Designing a minibinder against a FliN-like flagellar motor switch domain from Parvularcula

The target is a flagellar motor switch protein FliN-like C-terminal domain-containing protein from Parvularcula, and the chain shown may be one domain of it. FliN proteins belong to the switch complex that sets the direction of flagellar rotation in bacteria.

Target sequence: MSDSAKAQNKQPLYDIELPVSVVVGRMKMSLKELSEWAPDTVVPLLSRADEPVELVVDGQVIATGELCEGDTGPESLALRILDLKEENAE

The site is mostly greasy, with positive charge mixed in. Its core is the target's strand from V20 to S30, which runs into a short helical stretch holding L31, K32, L34 and S35. Around it lie the loop residues Y14, D15, I16 and L18, along with W37, G59, V61, L67 and L77. R26, K28 and K32 carry the positive charge, and D15 is a lone acidic spot.

The binder is a 65-residue minibinder.

Starting design: SIEVLNKIRLIELVIDSNGKEVIIVRPDDGKGPDSQVLATMPLKDLSSEALEKLIAEVEEVEAAQ

Its first strand, roughly I8 to D16, pairs backbone to backbone with the target's V20–S30 strand, while its second helix lays L51, L54, I55 and V58 over the target's L31, L34, S35 and W37. Structures and outcomes here are all computed, not measured: each outcome reflects how a structure prediction model rates the variant's interface. Whether any of these designs really binds is unknown. The starting design is the first running best.

The V14I, I23Y variant should bind the target far less avidly than the running best. V14 sits on the first strand against the target's S21 and V23, and I23 on the second strand against W37. With both swaps in place the model settles on no pose it trusts, so the new contacts can't be read. Tyrosine is larger and more polar than isoleucine and may sit poorly by W37, but nothing here separates the two swaps. The starting design stays the running best.

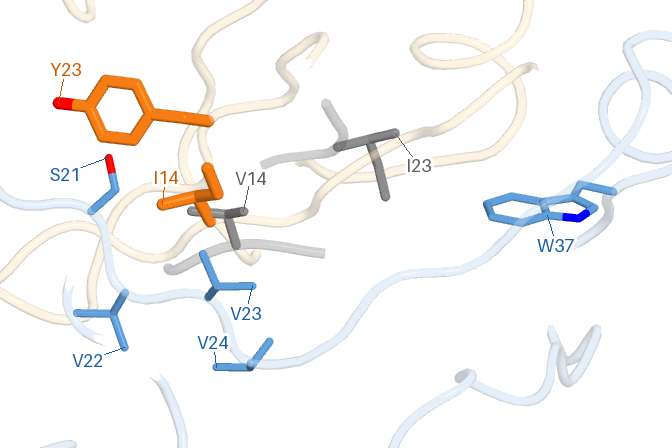
Close-up of V14I and I23Y, with the old side chains gray, the new ones orange and the target's S21, V22, V23, V24 and W37 blue. In every panel, a dashed line is a polar contact in that particular model; the description keeps to bonds found in a majority of the models.

Binding strength for the S17M, L54M variant seems level with the running best. S17, in the loop after the first strand, shares a backbone hydrogen bond with the target's V20 and rests against it; M17 keeps the side-chain contact but loses the bond. On the second helix, M54 covers the target's L34 just as L54 does. Methionine is greasy and flexible, which probably helps it stand in at both places. The swaps are not carried forward.

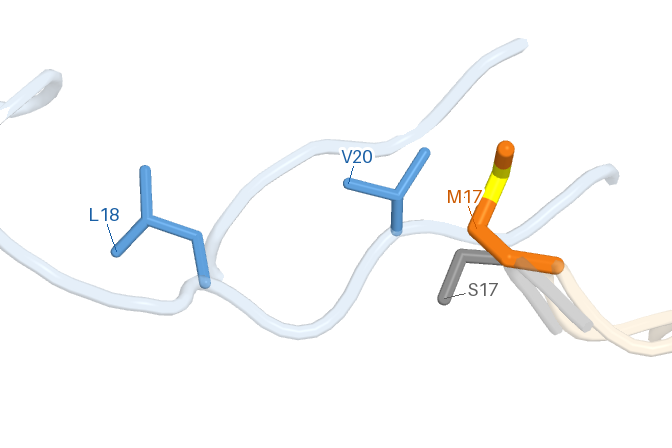
Close-up of S17M beside the target's L18 and V20.

Per the model, binding after L10E, L46W, relative to the running best, moves downward. L10, on the first strand, lies along the target's R26 and K28, whereas E10 only brushes R26 and M27. W46, in the loop before the second helix, gains firm contact with the target's L34 and W37, where L46 has just a light touch on W37. Elsewhere, V14 lets go of S21 and L51 of L34. Glutamate's charge is opposite to that of R26 and K28, but it seems not to replace leucine's greasy cover. The pair is dropped, with neither swap singled out.

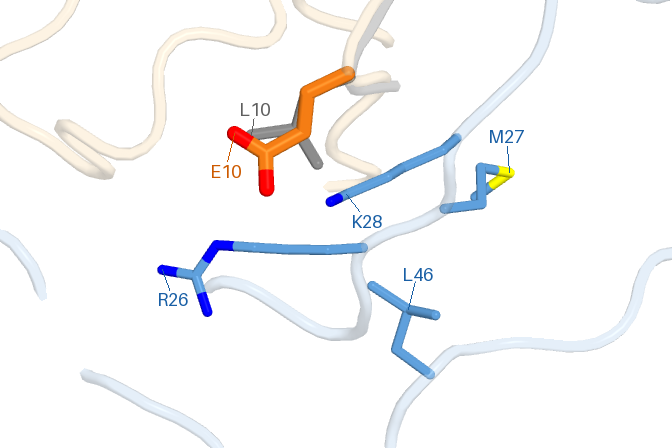
Close-up of L10E beside the target's R26, M27, K28 and L46.

With V4S, the overall complex seems more tightly bound. V4 is on the first helix, at the rim of the interface, and grazes the target's L31; S4 does the same. The only other change is that V14 loses its contact with S21, so the contacts don't explain the predicted gain. Serine is polar and may simply be more at ease in a spot that the target hardly covers. V4S is carried forward, and the starting design with S4 becomes the running best.

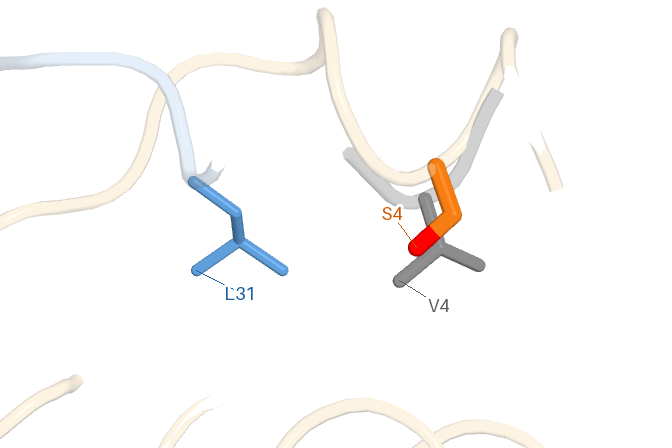
Close-up of V4S beside the target's L31.

In this model, I55L appears to leave the binder worse at binding the target. I55 faces the target's L31 and S35 from the second helix, and L55 holds on to L31 only. Nearby, L5 gains side-chain contact with the target's L31 and K32, while R9 comes off L31 and L51 comes off W37. The two side chains are equally greasy and equal in size, so the likely issue is shape: leucine branches farther from the backbone. I55 stays.

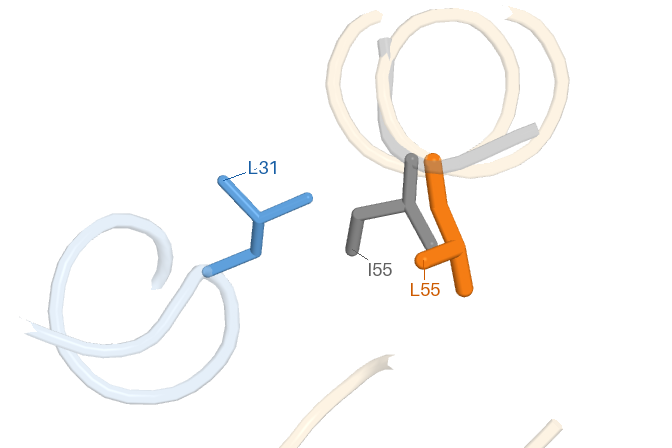
Close-up of I55L beside the target's L31, with the old binder laid onto the new pose.

Note re L5E, L13G: together they weaken predicted affinity for the target. L5, on the first helix, bonds through its backbone to the target's L31 and K32, and E5 keeps those bonds. L13, mid-strand, has backbone bonds to V24 and G25 and a side chain resting on V24. G13 keeps the bonds but loses the contact with V24, as glycine has no side chain to offer. That is the only contact lost, though the pair doesn't prove it is the cause. Both swaps are dropped.

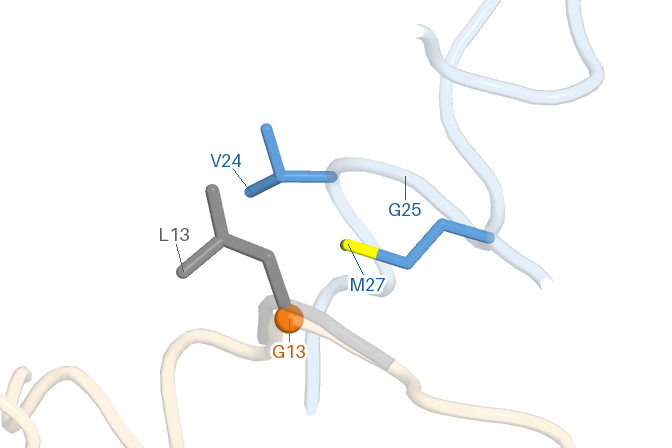
Close-up of L13G beside the target's V24, G25 and M27.

The E12Q, L46W variant should bind the target less avidly than the running best. E12, on the first strand, forms a salt bridge with the target's R26. Q12 is uncharged, and it merely skims G25 and R26. W46 again reaches the target's L34 and W37, but L10 comes away from R26 and K28, and L51 from L34. Losing the charge pair is a plausible reason for the predicted drop, though L46W could contribute. The running best is unchanged.

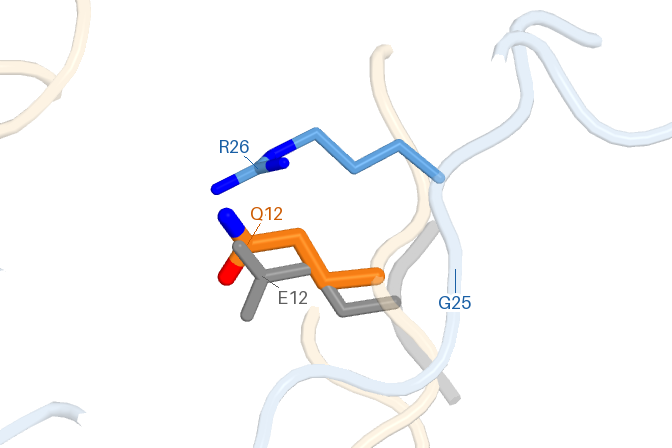
Close-up of E12Q beside the target's G25 and R26.

Binding strength for the L13I variant seems level with that of the running best. I13 keeps the backbone bonds to the target's V24 and G25, still covers V24 and adds contact with M27; V14 also touches S21 again. Isoleucine is as greasy as leucine and the same size, so the target's V24 probably sees much the same surface. L13 is kept.

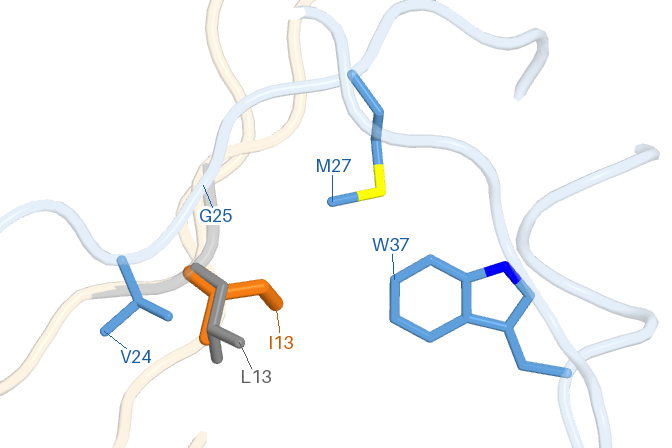
Close-up of L13I beside the target's V24, G25, M27 and W37.

Per the model, binding after D16F, relative to the running best, moves sharply downward. D16 closes the first strand and makes only light contact with the target's V20 and S21. With F16 the model finds no arrangement it trusts. So little contact at D16 can't account for so large a predicted loss; a bulky aromatic in place of a small charged residue may disturb the strand's end. D16 stays.

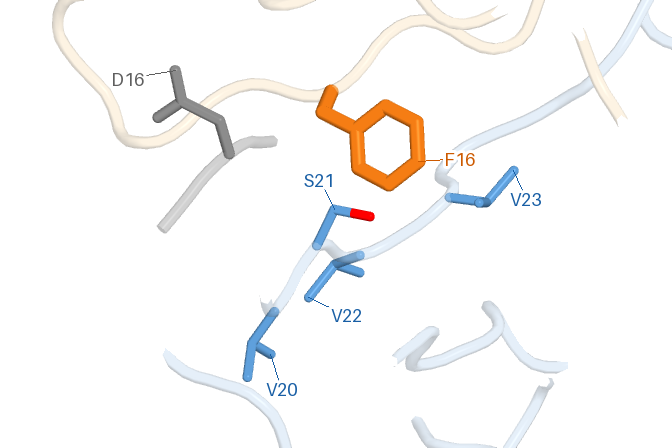
Close-up of D16F beside the target's V20, S21, V22 and V23, with the variant laid onto the earlier design's pose.

With V58L, the overall complex seems more loosely bound. V58 is on the second helix, against the target's L31, and L58 keeps that contact. The neighbors shift instead: L5 gains the target's L31 and K32, I23 trades W37 for L34, R9 leaves L31 and L10 leaves K28. Leucine is one carbon larger than valine, which may be enough to push these residues out of place. V58 stays.

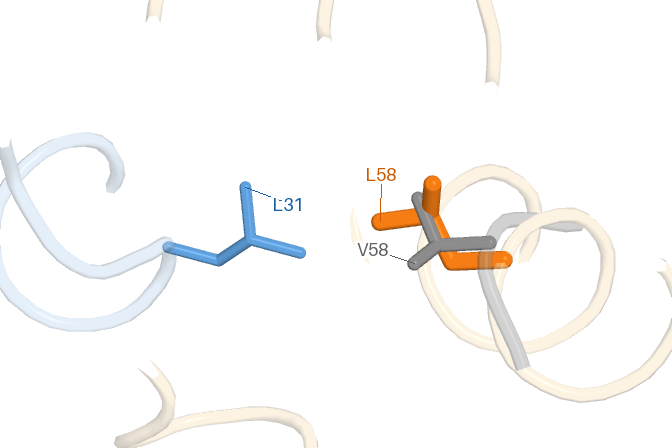
Close-up of V58L beside the target's L31, with the old binder laid onto the new pose.

In this model, L5I, L46A appears to leave the binder no better or worse at binding the target. I5 keeps the backbone bonds to the target's L31 and K32, which don't depend directly on the side chain. A46 gives up the light touch on W37, and alanine is too small to offer much in its place. That touch seems to count for little here, unless one swap offsets the other. Neither is carried forward.

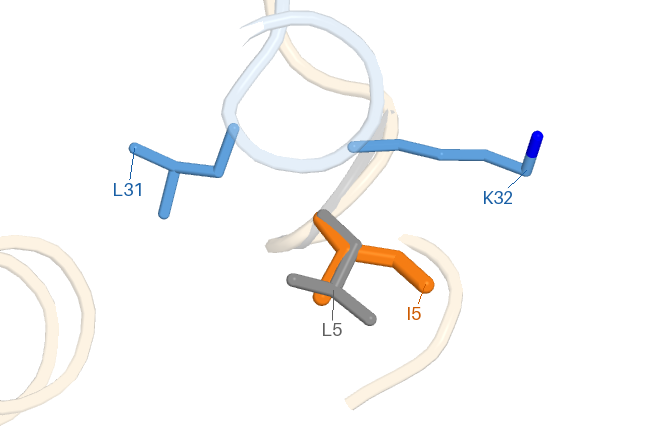
Close-up of L5I beside the target's L31 and K32.

Note re E12V, L46E: together they greatly weaken predicted affinity for the target. V12 still rests on the target's R26 but can't form the salt bridge, since valine has no charge. E46 has no lasting contact with the target. The whole pose shifts: L10 leaves R26 and K28, and L51 leaves W37. The lost charge pair is a likely factor, but L46E may share in the damage. The running best keeps E12 and L46.

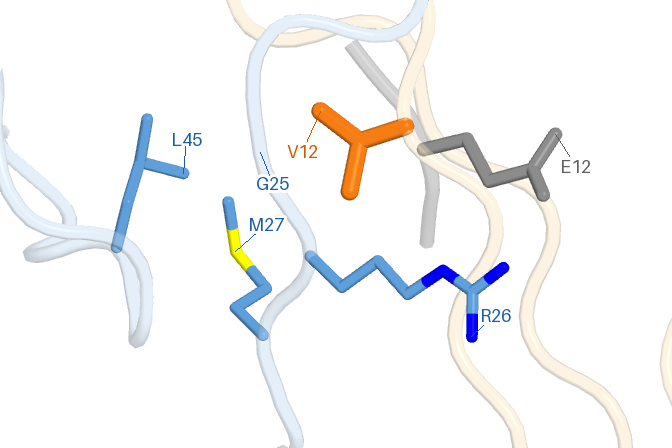
Close-up of E12V beside the target's G25, R26, M27 and L45.

The I11L, D16H variant should bind the target far less avidly than the running best. I11, at the middle of the first strand, has backbone bonds to the target's M27 and a side chain against M27 and M29. D16 only brushes V20 and S21. Once both are swapped, no trustworthy pose remains, so the contacts can't say why. I11L changes shape but not greasiness, and D16H replaces an acidic side chain with an aromatic ring; either could be at fault. Both are dropped.

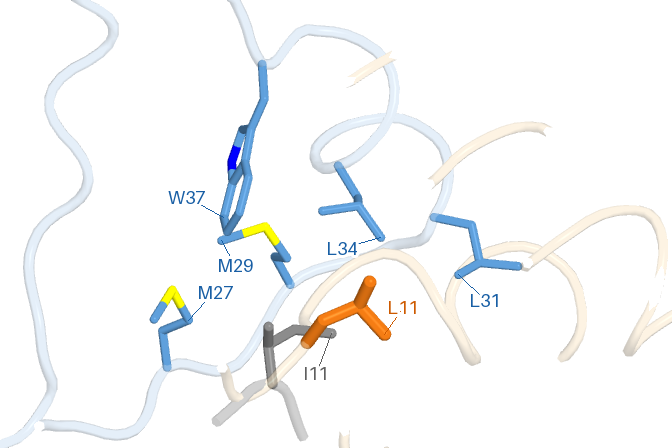
Close-up of I11L beside the target's M27, M29, L31, L34 and W37, with the variant laid onto the earlier design's pose.

Binding strength for the I11K variant seems far lower than for the running best. I11 is the residue set against the target's M27 and M29, and with K11 the model again has no pose it trusts. Lysine's charge is probably costly among greasy neighbors. I11 stays.

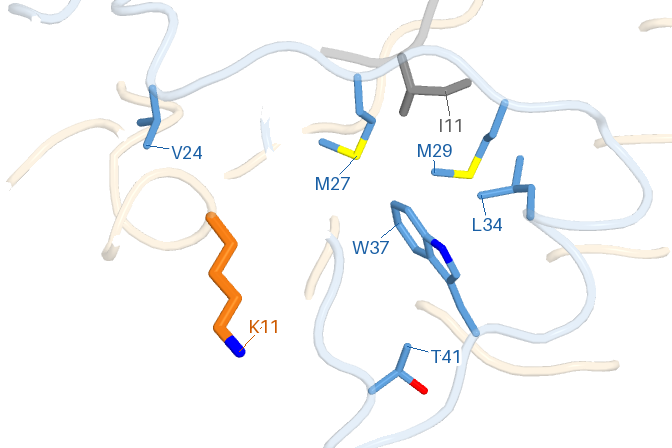
Close-up of I11K beside the target's V24, M27, M29, L34, W37 and T41, with the variant laid onto the earlier design's pose.

Per the model, binding after L13R, D34P, relative to the running best, moves downward. R13 keeps both the backbone bonds to the target's V24 and G25 and the contact with V24. P34, in a loop, sits firmly on the target's G59, which D34 only grazes. On contacts alone nothing is lost, so they don't explain the result. Arginine's charge may be unwelcome where leucine sits, but the swaps aren't separated. Neither goes forward.

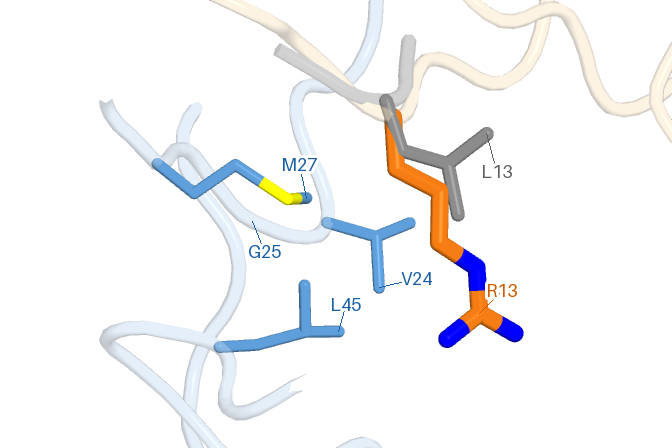
Close-up of L13R beside the target's V24, G25, M27 and L45.

With V14Y, L51A, the overall complex seems much more loosely bound. Y14 touches the target's S21 as well as V23, where V14 in the running best has V23 only. On the second helix, L51 spans the target's L34, S35 and W37, while A51 holds only S35. L43 and L54 move onto W37 and L34, and I55 leaves S35. Alanine is probably too small to fill leucine's place, though Y14's bulk may also do harm. The pair is dropped.

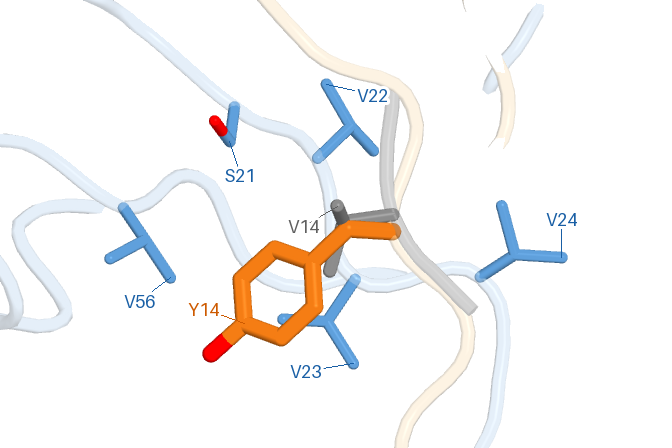
Close-up of V14Y beside the target's S21, V22, V23, V24 and V56.

In this model, S17A appears to leave the binder no better or worse at binding the target. The backbone bond between binder residue 17 and the target's V20 is there before and after. What goes is serine's hydroxyl, which has no recorded contact of its own, so its loss probably costs little. S17 is kept.

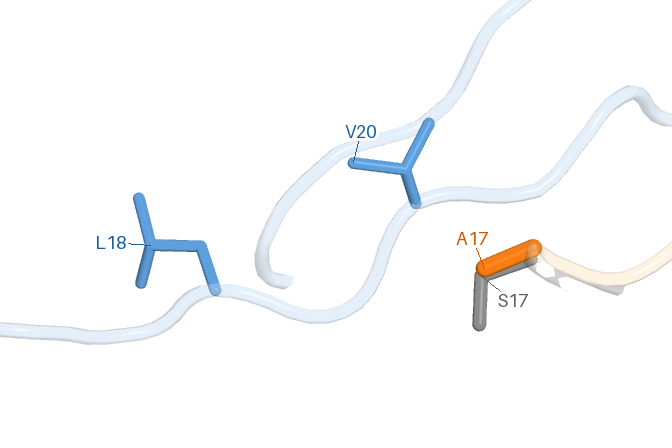
Close-up of S17A beside the target's L18 and V20.

Note re P42Y, E57R: together they improve predicted affinity for the target. Neither P42, on the third strand, nor E57, on the second helix, has lasting contact with the target beforehand. Y42 now rests on the target's I16, while R57 lies against Y14 and forms a salt bridge with D15. V14 also regains S21, I15 reaches L77 and V22 reaches L18, though S17 loses its bond to V20. Arginine's positive charge suits D15 where glutamate's negative charge would not, but the gain belongs to the pair. Both are carried forward, so the running best now has S4, Y42 and R57.

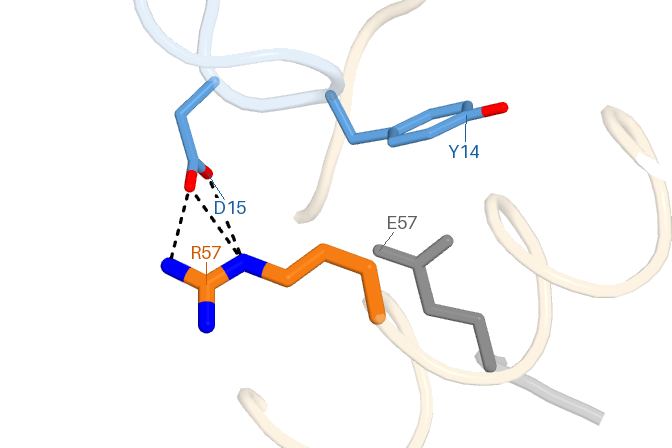
Close-up of E57R beside the target's Y14 and D15.

The L10W, T40V variant should bind the target far less avidly than the running best. W10 covers more of the target than L10 does, touching M27 and L46 as well as R26 and K28. T40, on the third strand, shares a backbone bond with Y14, and its side chain bonds to the backbone of Y14, D15 and I16. V40 keeps only greasy contact with Y14 and I16. A50's backbone bond to Y14 goes too, as do K53's contact with Y14 and D28's with K28. Valine's side chain can't hydrogen bond, a likely part of the loss, but W10 isn't cleared. Both swaps are dropped.

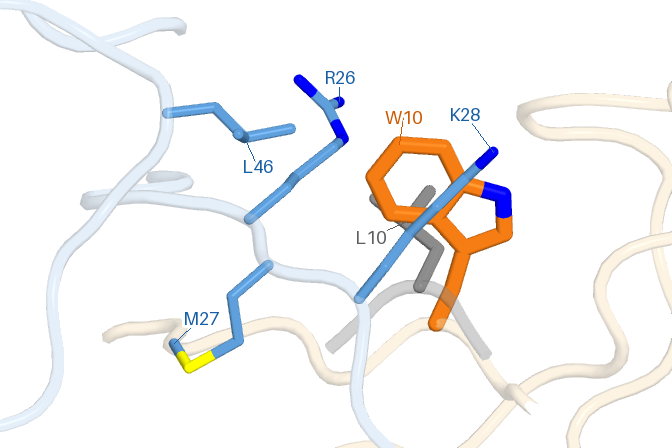
Close-up of L10W beside the target's R26, M27, K28 and L46.

The overall best is therefore the starting design with V4S, P42Y and E57R, predicted to bind far better than the start.

Final design: SIESLNKIRLIELVIDSNGKEVIIVRPDDGKGPDSQVLATMYLKDLSSEALEKLIARVEEVEAAQ

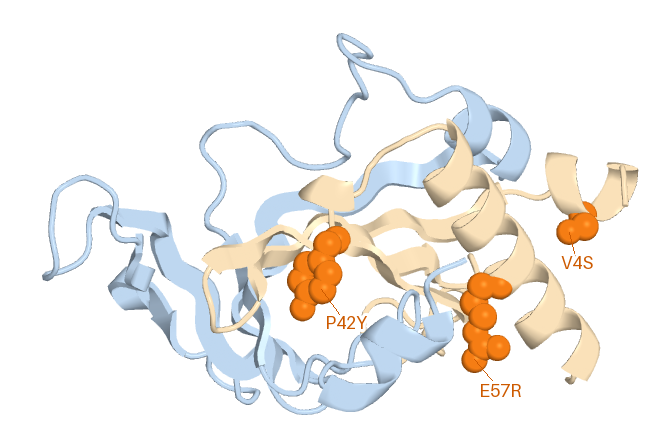
The whole final complex, with the target pale blue, the binder pale orange and the side chains that differ from the start shown as orange spheres.

What the predictions favor, then, is a binder that pairs its first strand with the target's V20–S30 strand and keeps that strand greasy where it faces the target. I11 is the strictest position: lysine alone is predicted to ruin binding, and leucine fares no better in a pair. Position 13 takes leucine or isoleucine, while glycine and arginine appear only in weaker pairs. E12 should stay acidic to match the target's R26, since both uncharged replacements come in losing pairs. L10 is best left as leucine on similar evidence.

On the second helix, I55 and V58 are sensitive even to small greasy swaps, and L51 probably needs its size to cover L34 and W37. Along the target's Y14–I16 loop, the model favors hydrogen bonding from T40, an aromatic at 42 and a positive charge at 57 to meet D15, though the last two are tested only together. Position 17 is forgiving, and so, in pairs, are L5I and L54M. A polar residue at the rim, as with S4, can help. The things to avoid are a charge in the greasy center, an aromatic at D16 and, more tentatively, extra bulk at V14 or L46.